Mutations in a minibinder against a bacterial VRR-NUC domain-containing protein

The surface that the binder covered on its target, a bacterial VRR-NUC domain-containing protein, was largely hydrophobic. It took in a valine-rich loop, two loop phenylalanines and a neighboring patch of strands and helices, with a few charged and polar side chains among them.

Target sequence: MAEATPCTCPEINDQDWHNMDQNWTGKFFYFEDIPHVFNVPVGYDKKLQQMKADIQRKGYQPVNPDMVLYLPGTFQGRVMMEIKDPEQLDANVEQFDNARMLSRVFRGARKRLGDAISELKAFTQDRAHIDPVRIYFWQVTCPKCEKQRGGNKTVLFGRV

Starting binder, 63 residues in four helices: NDEDNLIGAYLLTADEARRAYEERVAEIRASGSPDADRQIDLLRKAYRATQRGDPAEIYRLVN

All structures and outcomes described here were computed, and none was measured. Each trial mutated the binder's parent sequence, meaning the best design up to that point.

In trial 1, with A46L introduced, the predicted affinity of the binder for the target fell. Ala46, in binder helix 3, had rested against target Phe38. Leucine kept that contact and reached target Val37, while binder Ala9 gained a backbone hydrogen bond with target Asn39. These added contacts did not explain the decline, and the mutation was dropped.

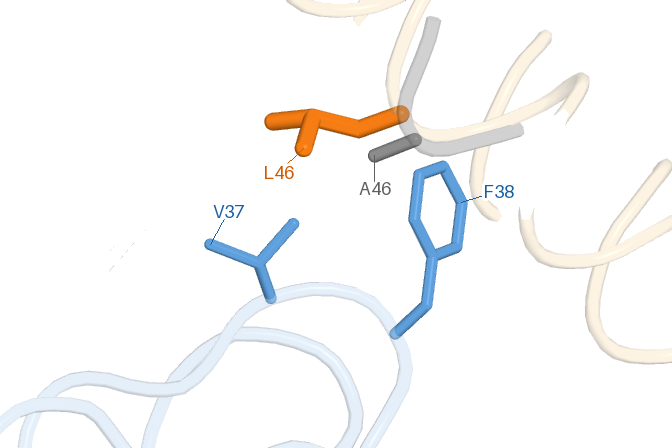
A46L beside target Val37 and Phe38, with the old side chain in gray, the new one in orange and target residues in blue. Each close-up shows one of several predicted models, with close polar atoms joined by dashes; the description keeps to bonds found in a majority of the models.

In trial 2, A17G and A46G produced much weaker predicted binding. Binder Ala17, in helix 2, had grazed target Phe38, and Ala46 had packed against it. The variant could not be placed reliably on the target and was discarded. Glycine removes the methyl group and makes a helix more flexible, so either mutation may have loosened the site around that ring.

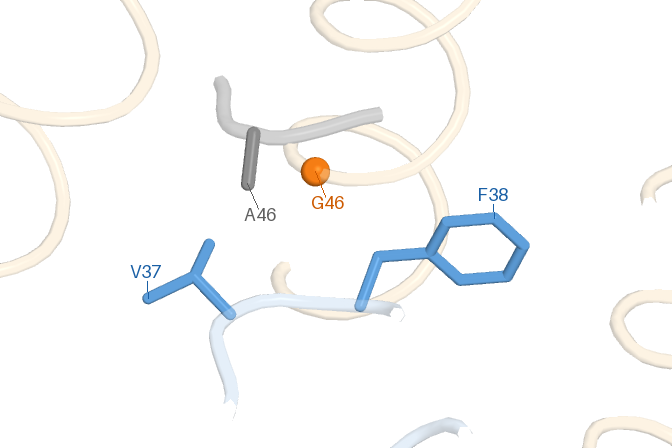
A46G with target Val37 and Phe38.

For R24I and Y59Q, in trial 3, binding was expected to fall sharply. Binder Arg24 in helix 2 had lain against target Phe75, and binder Tyr59 in helix 4 against target Val40. The shorter replacements may have covered these hydrophobic residues poorly, but no trustworthy bound arrangement emerged to show it. Neither was kept.

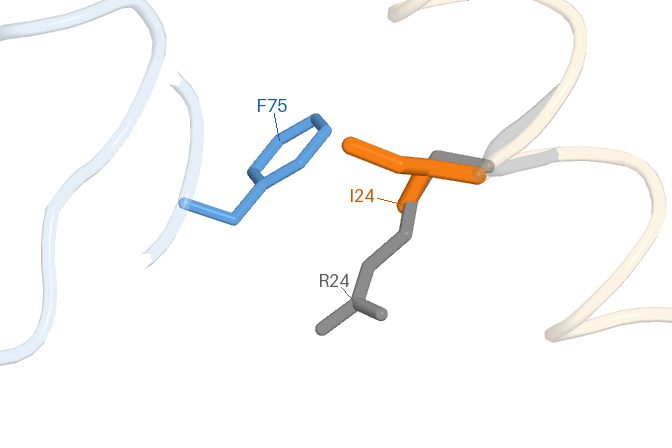
R24I near target Phe75, with the variant laid onto the parent's pose.

With A20I introduced in trial 4, modelled affinity dropped steeply. Binder Ala20, in helix 2, had touched target Phe75, and isoleucine extended to target Phe38 and Thr74 as well. The wider reach brought no benefit, perhaps because a bulky, beta-branched residue suited this helical position poorly. Alanine stayed.

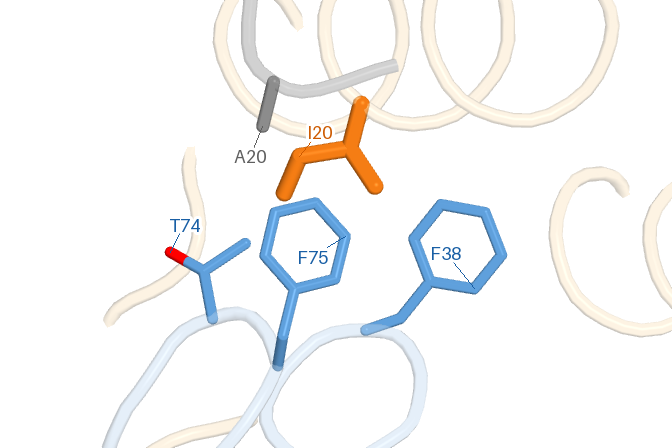
A20I among target Phe38, Thr74 and Phe75.

What A46H produced in trial 5 was essentially unaltered predicted binding, so the parent sequence stood. Histidine met target Val37 and Phe38, as leucine had, while binder Val62 lost its contact with Val37. Size alone therefore seemed an unlikely explanation for the leucine result, and a flat ring may have been easier to accommodate.

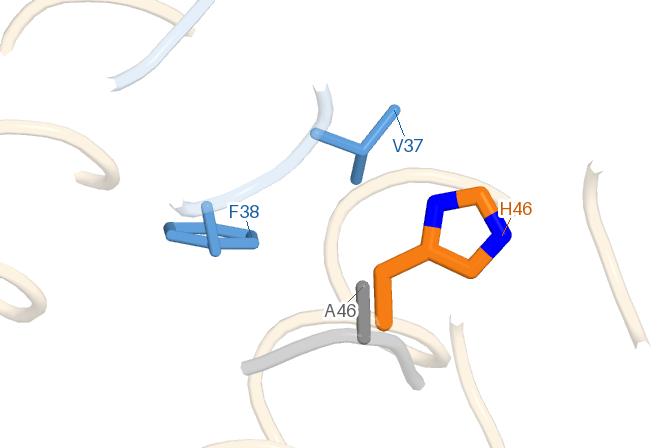
A46H next to target Val37 and Phe38.

For D4Q and T50L, in trial 6, the model expected binding to rise. In binder helix 3, Thr50 had only brushed target Phe38, whereas leucine packed against the ring. In helix 1, Asp4 had rested on target Pro143, and glutamine made only light contact with it and with target Asp45. Better hydrophobic cover or the removal of a negative charge near Asp45 could have helped, but the two were not tested separately. Both mutations entered the parent sequence.

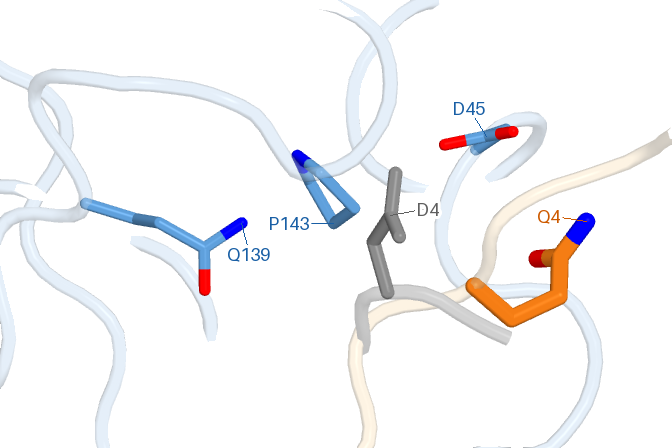
D4Q with target Asp45, Gln139 and Pro143.

With G53K introduced in trial 7, computed affinity held about steady. Neither glycine nor lysine at this binder loop position made a lasting contact with the target, which probably explained the indifference. The mutation was not carried forward.

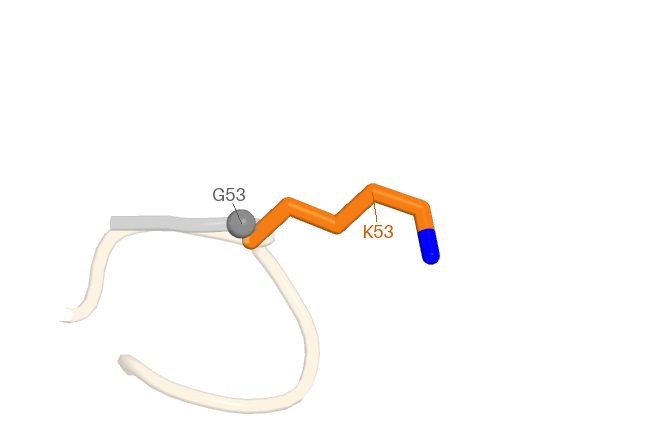
G53K, with no target residue close enough to be drawn.

In trial 8, Y10F and Y47R gave far weaker predicted binding and were rejected. Binder Tyr10, in helix 1, had lain against target Lys111 and Leu113, but phenylalanine, lacking only the hydroxyl, held no consistent contact. In helix 3, arginine still met target Phe38 as Tyr47 had. The hydrogen bond from binder Gly8 to target Asn39 also disappeared, along with the packing of binder Leu11 on target Phe137 and binder Leu43 on Phe38. Either mutation could have caused this broad loosening.

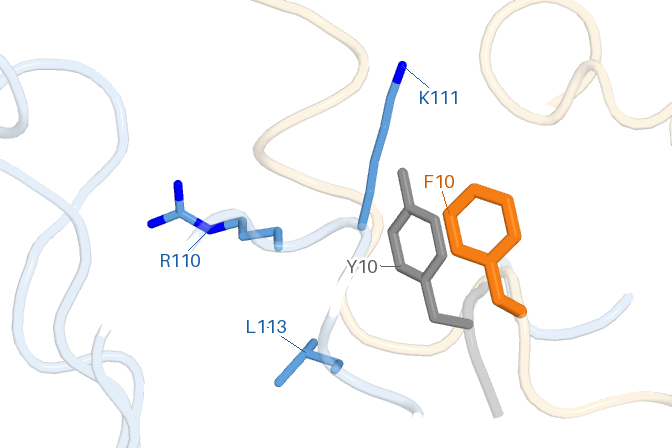
Y10F beside target Arg110, Lys111 and Leu113.

For Y59R, in trial 9, binding was predicted to fall a long way. Arginine scarcely reached target Val40, which the tyrosine had covered, and binder Asn63 lost its hydrogen bond to the backbone of target Pro41. A flexible, charged side chain appeared to be a poor substitute for a ring against valine, consistent with the earlier variant containing Y59Q. Tyrosine was retained.

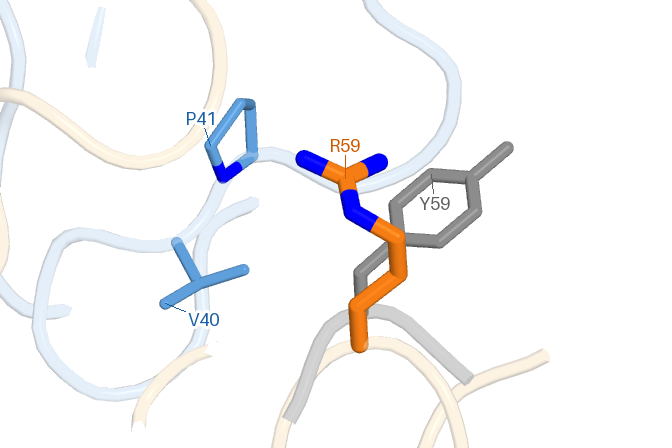
Y59R with target Val40 and Pro41.

With N5Y introduced in trial 10, predicted affinity rose. Binder Asn5, in helix 1, had contacted target Tyr44. Tyrosine packed against target Pro41, Tyr44 and Asp45 and formed a hydrogen bond to Asp45, while binder Gln4 and Ile7 gained contact with target Arg110. A ring with a polar tip plausibly suited this mixed surface, covering its nonpolar part and offering the aspartate a partner. N5Y joined D4Q and T50L in the parent sequence.

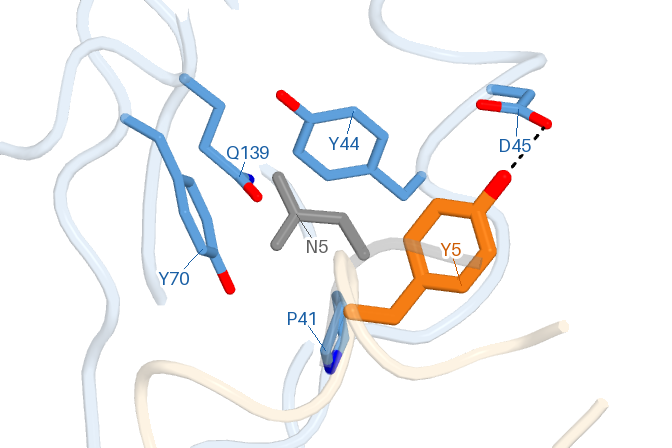
N5Y among target Pro41, Tyr44, Asp45, Tyr70 and Gln139.

What L12F produced in trial 11 was weaker modelled binding. Binder Leu12, in the loop after helix 1, had sat against target Phe38 and Asn39. Phenylalanine kept both and added target Thr74, but binder Leu11 lost contact with target Phe137. The larger ring may have displaced its neighbor, and it was not adopted.

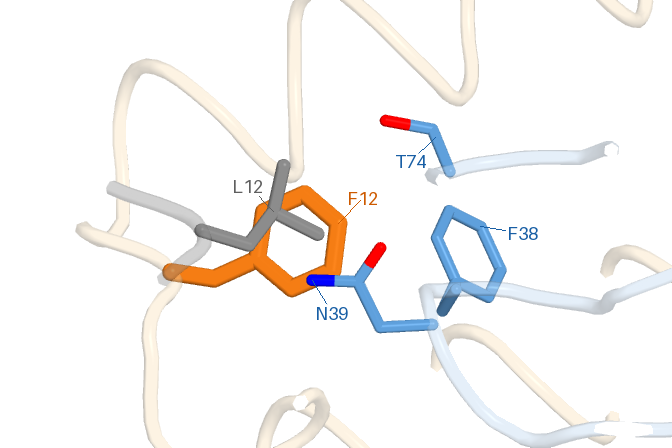
L12F near target Phe38, Asn39 and Thr74.

For E3Y, in trial 12, the model expected binding to fall. Binder Glu3, in helix 1, had lain against target Arg110, which tyrosine hardly touched. Binder Gln4 traded its backbone hydrogen bond with target Gln139 for a hydrogen bond to Arg110, and binder Ile7 lost contact with that arginine. Removing an acid beside a positive charge was a likely cost, and glutamate stayed.

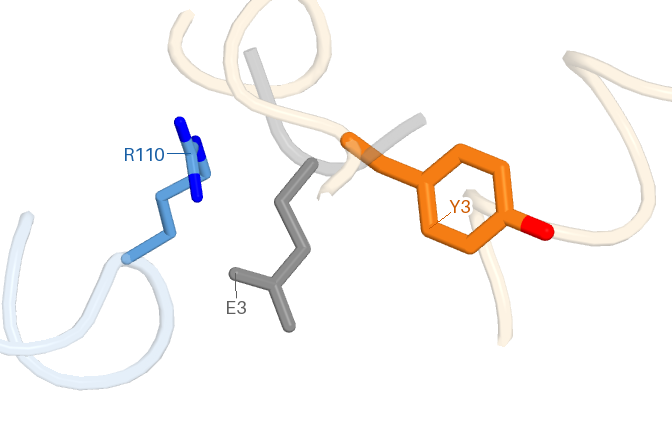
E3Y beside target Arg110.

With A46G and P55L introduced in trial 13, computed affinity fell sharply. Glycine kept only a trace of the alanine's contact with target Phe38. In binder helix 4, Pro55 had skimmed target Val40, while leucine found no stable partner. Both variants containing A46G had now fared badly, which suggested a need for a side chain there, although neither isolated the mutation. The pair was dropped.

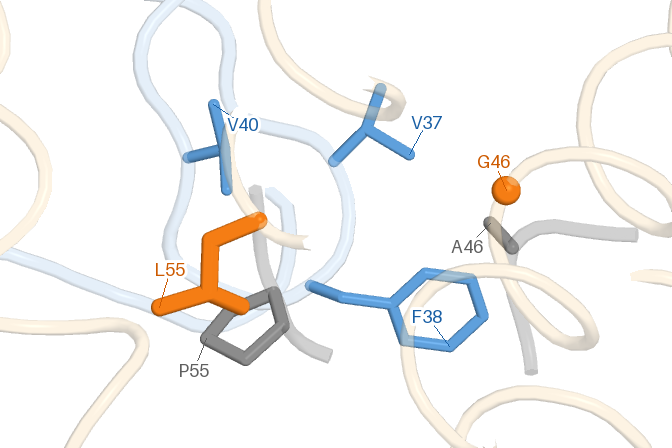
A46G and P55L with target Val37, Phe38 and Val40.

In trial 14, I58V left predicted binding about the same. Binder Ile58, in helix 4, had touched target Val37 and Val40, and the shorter valine reached only Val40. Its contact with Val37 thus seemed dispensable, but the parent sequence kept isoleucine.

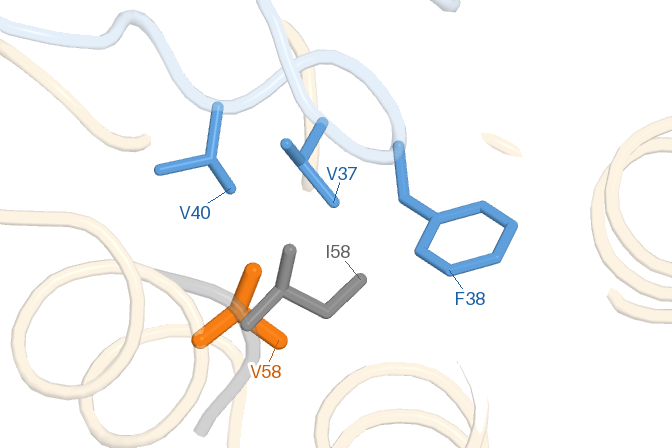
I58V near target Val37, Phe38 and Val40.

For Y21D and V62L, in trial 15, binding was expected to decline steeply. Binder Tyr21 in helix 2 had packed against target Phe38, and binder Val62 in helix 4 against target Val37 and Val42. The variant yielded no dependable complex and was set aside. A charge beside Phe38 or crowding at the valines could have been responsible.

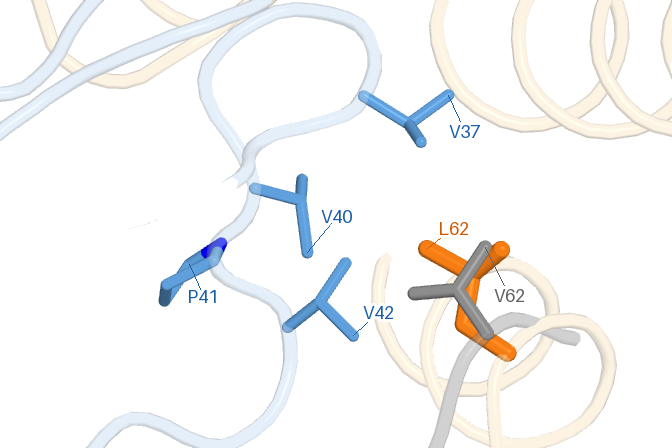
V62L with target Val37, Val40, Pro41 and Val42, the variant laid onto the parent's pose.

With L12N introduced in trial 16, modelled affinity was roughly unchanged. Asparagine preserved the leucine's contacts with target Phe38 and Asn39 and added hydrogen bonds to Asn39 and the Phe38 backbone. Binder Gly8, however, lost its backbone hydrogen bond to Asn39, so gains and losses may have cancelled. Leucine remained in the parent sequence.

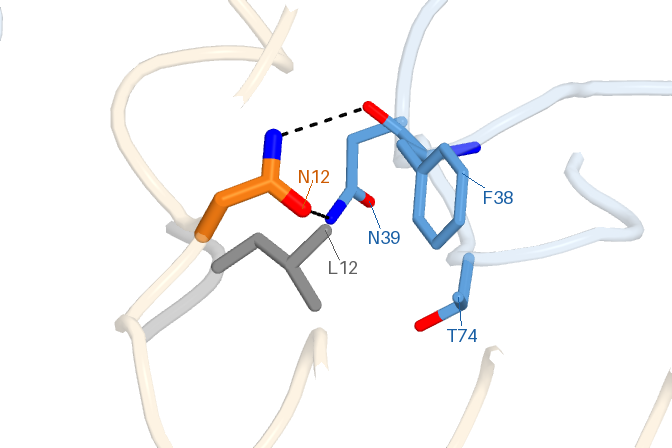
L12N beside target Phe38, Asn39 and Thr74.

What Y5W and A46P produced in trial 17 was much weaker predicted binding. Tryptophan still covered target Pro41, Tyr44 and Asp45 but lacked the tyrosine's hydrogen bond to Asp45. Proline touched target Val37 as well as Phe38, yet it cannot donate a backbone hydrogen bond and may have distorted binder helix 3. The effects could not be separated, and neither mutation was kept.

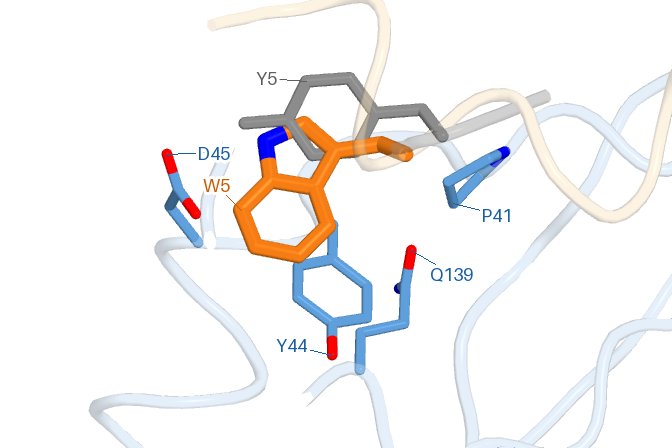
Y5W, from the variant with A46P, among target Pro41, Tyr44, Asp45 and Gln139.

For Y5W and A17L, in trial 18, the model expected a large fall in binding. Tryptophan lay against target Pro41, Tyr44 and Gln139, again without the bond to Asp45. Leucine pressed on target Phe38, which binder Ala17 had only grazed. The missing bond, extra bulk beside Phe38, or both may have mattered, and the parent sequence stood.

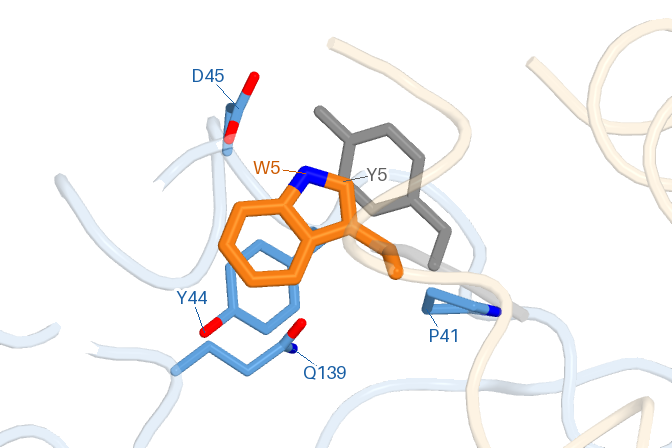
Y5W, from the variant with A17L, among target Pro41, Tyr44, Asp45 and Gln139.

With Q4H and A56E introduced in trial 19, predicted affinity fell. Histidine kept the backbone hydrogen bond to target Gln139 and the contact with target Pro143, but packed against Gln139 in place of target Arg110. Binder position 56, in helix 4, had no persistent target contact with either residue. The contacts pointed toward Q4H, though an indirect effect of A56E remained possible. Both were discarded.

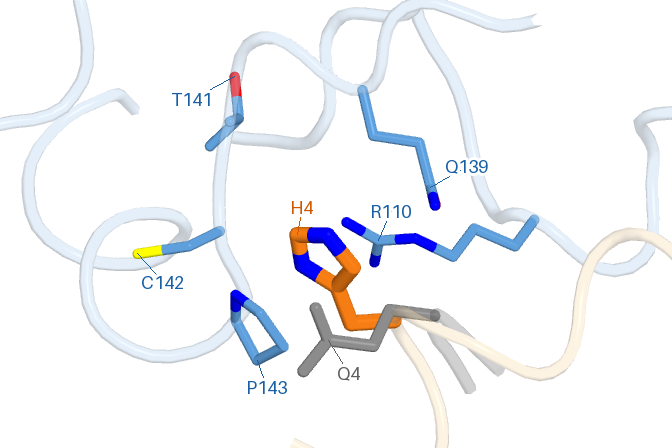
Q4H with target Arg110, Gln139, Thr141, Cys142 and Pro143.

The best design overall came from trial 10 and carried D4Q, N5Y and T50L. Its predicted binding was far better than that of the starting binder, and its interface was modelled with confidence.

Final sequence: NDEQYLIGAYLLTADEARRAYEERVAEIRASGSPDADRQIDLLRKAYRALQRGDPAEIYRLVN

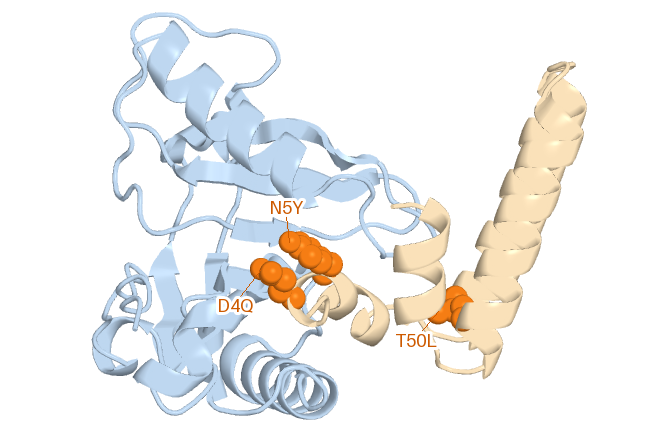
The whole final complex, with the target in pale blue, the binder in pale orange and side chains that differ from the start as orange spheres.

Taken together, the predictions favored a close hydrophobic fit around target Phe38, supplied by binder Leu12, Tyr21, Leu43, Ala46, Tyr47 and Leu50, with binder Ala20 and Arg24 against target Phe75. Alanine remained the preferred residue at binder positions 17 and 20, while position 46 tolerated histidine and position 12 asparagine. Along the target's valine-rich loop, the favored design used aliphatic residues at binder positions 58 and 62, tyrosine at 59, and Asn63 to bond with the target backbone.

In binder helix 1, the predictions favored an acid at position 3 beside target Arg110, glutamine at 4, and a tyrosine at 5 able to bond with target Asp45. Binder Ile7 and Leu11 covered the hydrophobic patch around target Phe137, while binder Gly8 bonded to target Asn39 and binder Tyr10 to the backbone of target Lys111. Single mutations argued against tyrosine at binder position 3, phenylalanine at 12, isoleucine at 20, leucine at 46 and arginine at 59. Paired mutations argued less directly against glycine or proline at 46, tryptophan at 5, and replacing the tyrosines at 10, 21 and 47. Added bulk often made new contacts yet lowered predicted affinity, and the designs that advanced matched the local chemistry of the target while leaving the surrounding interface intact.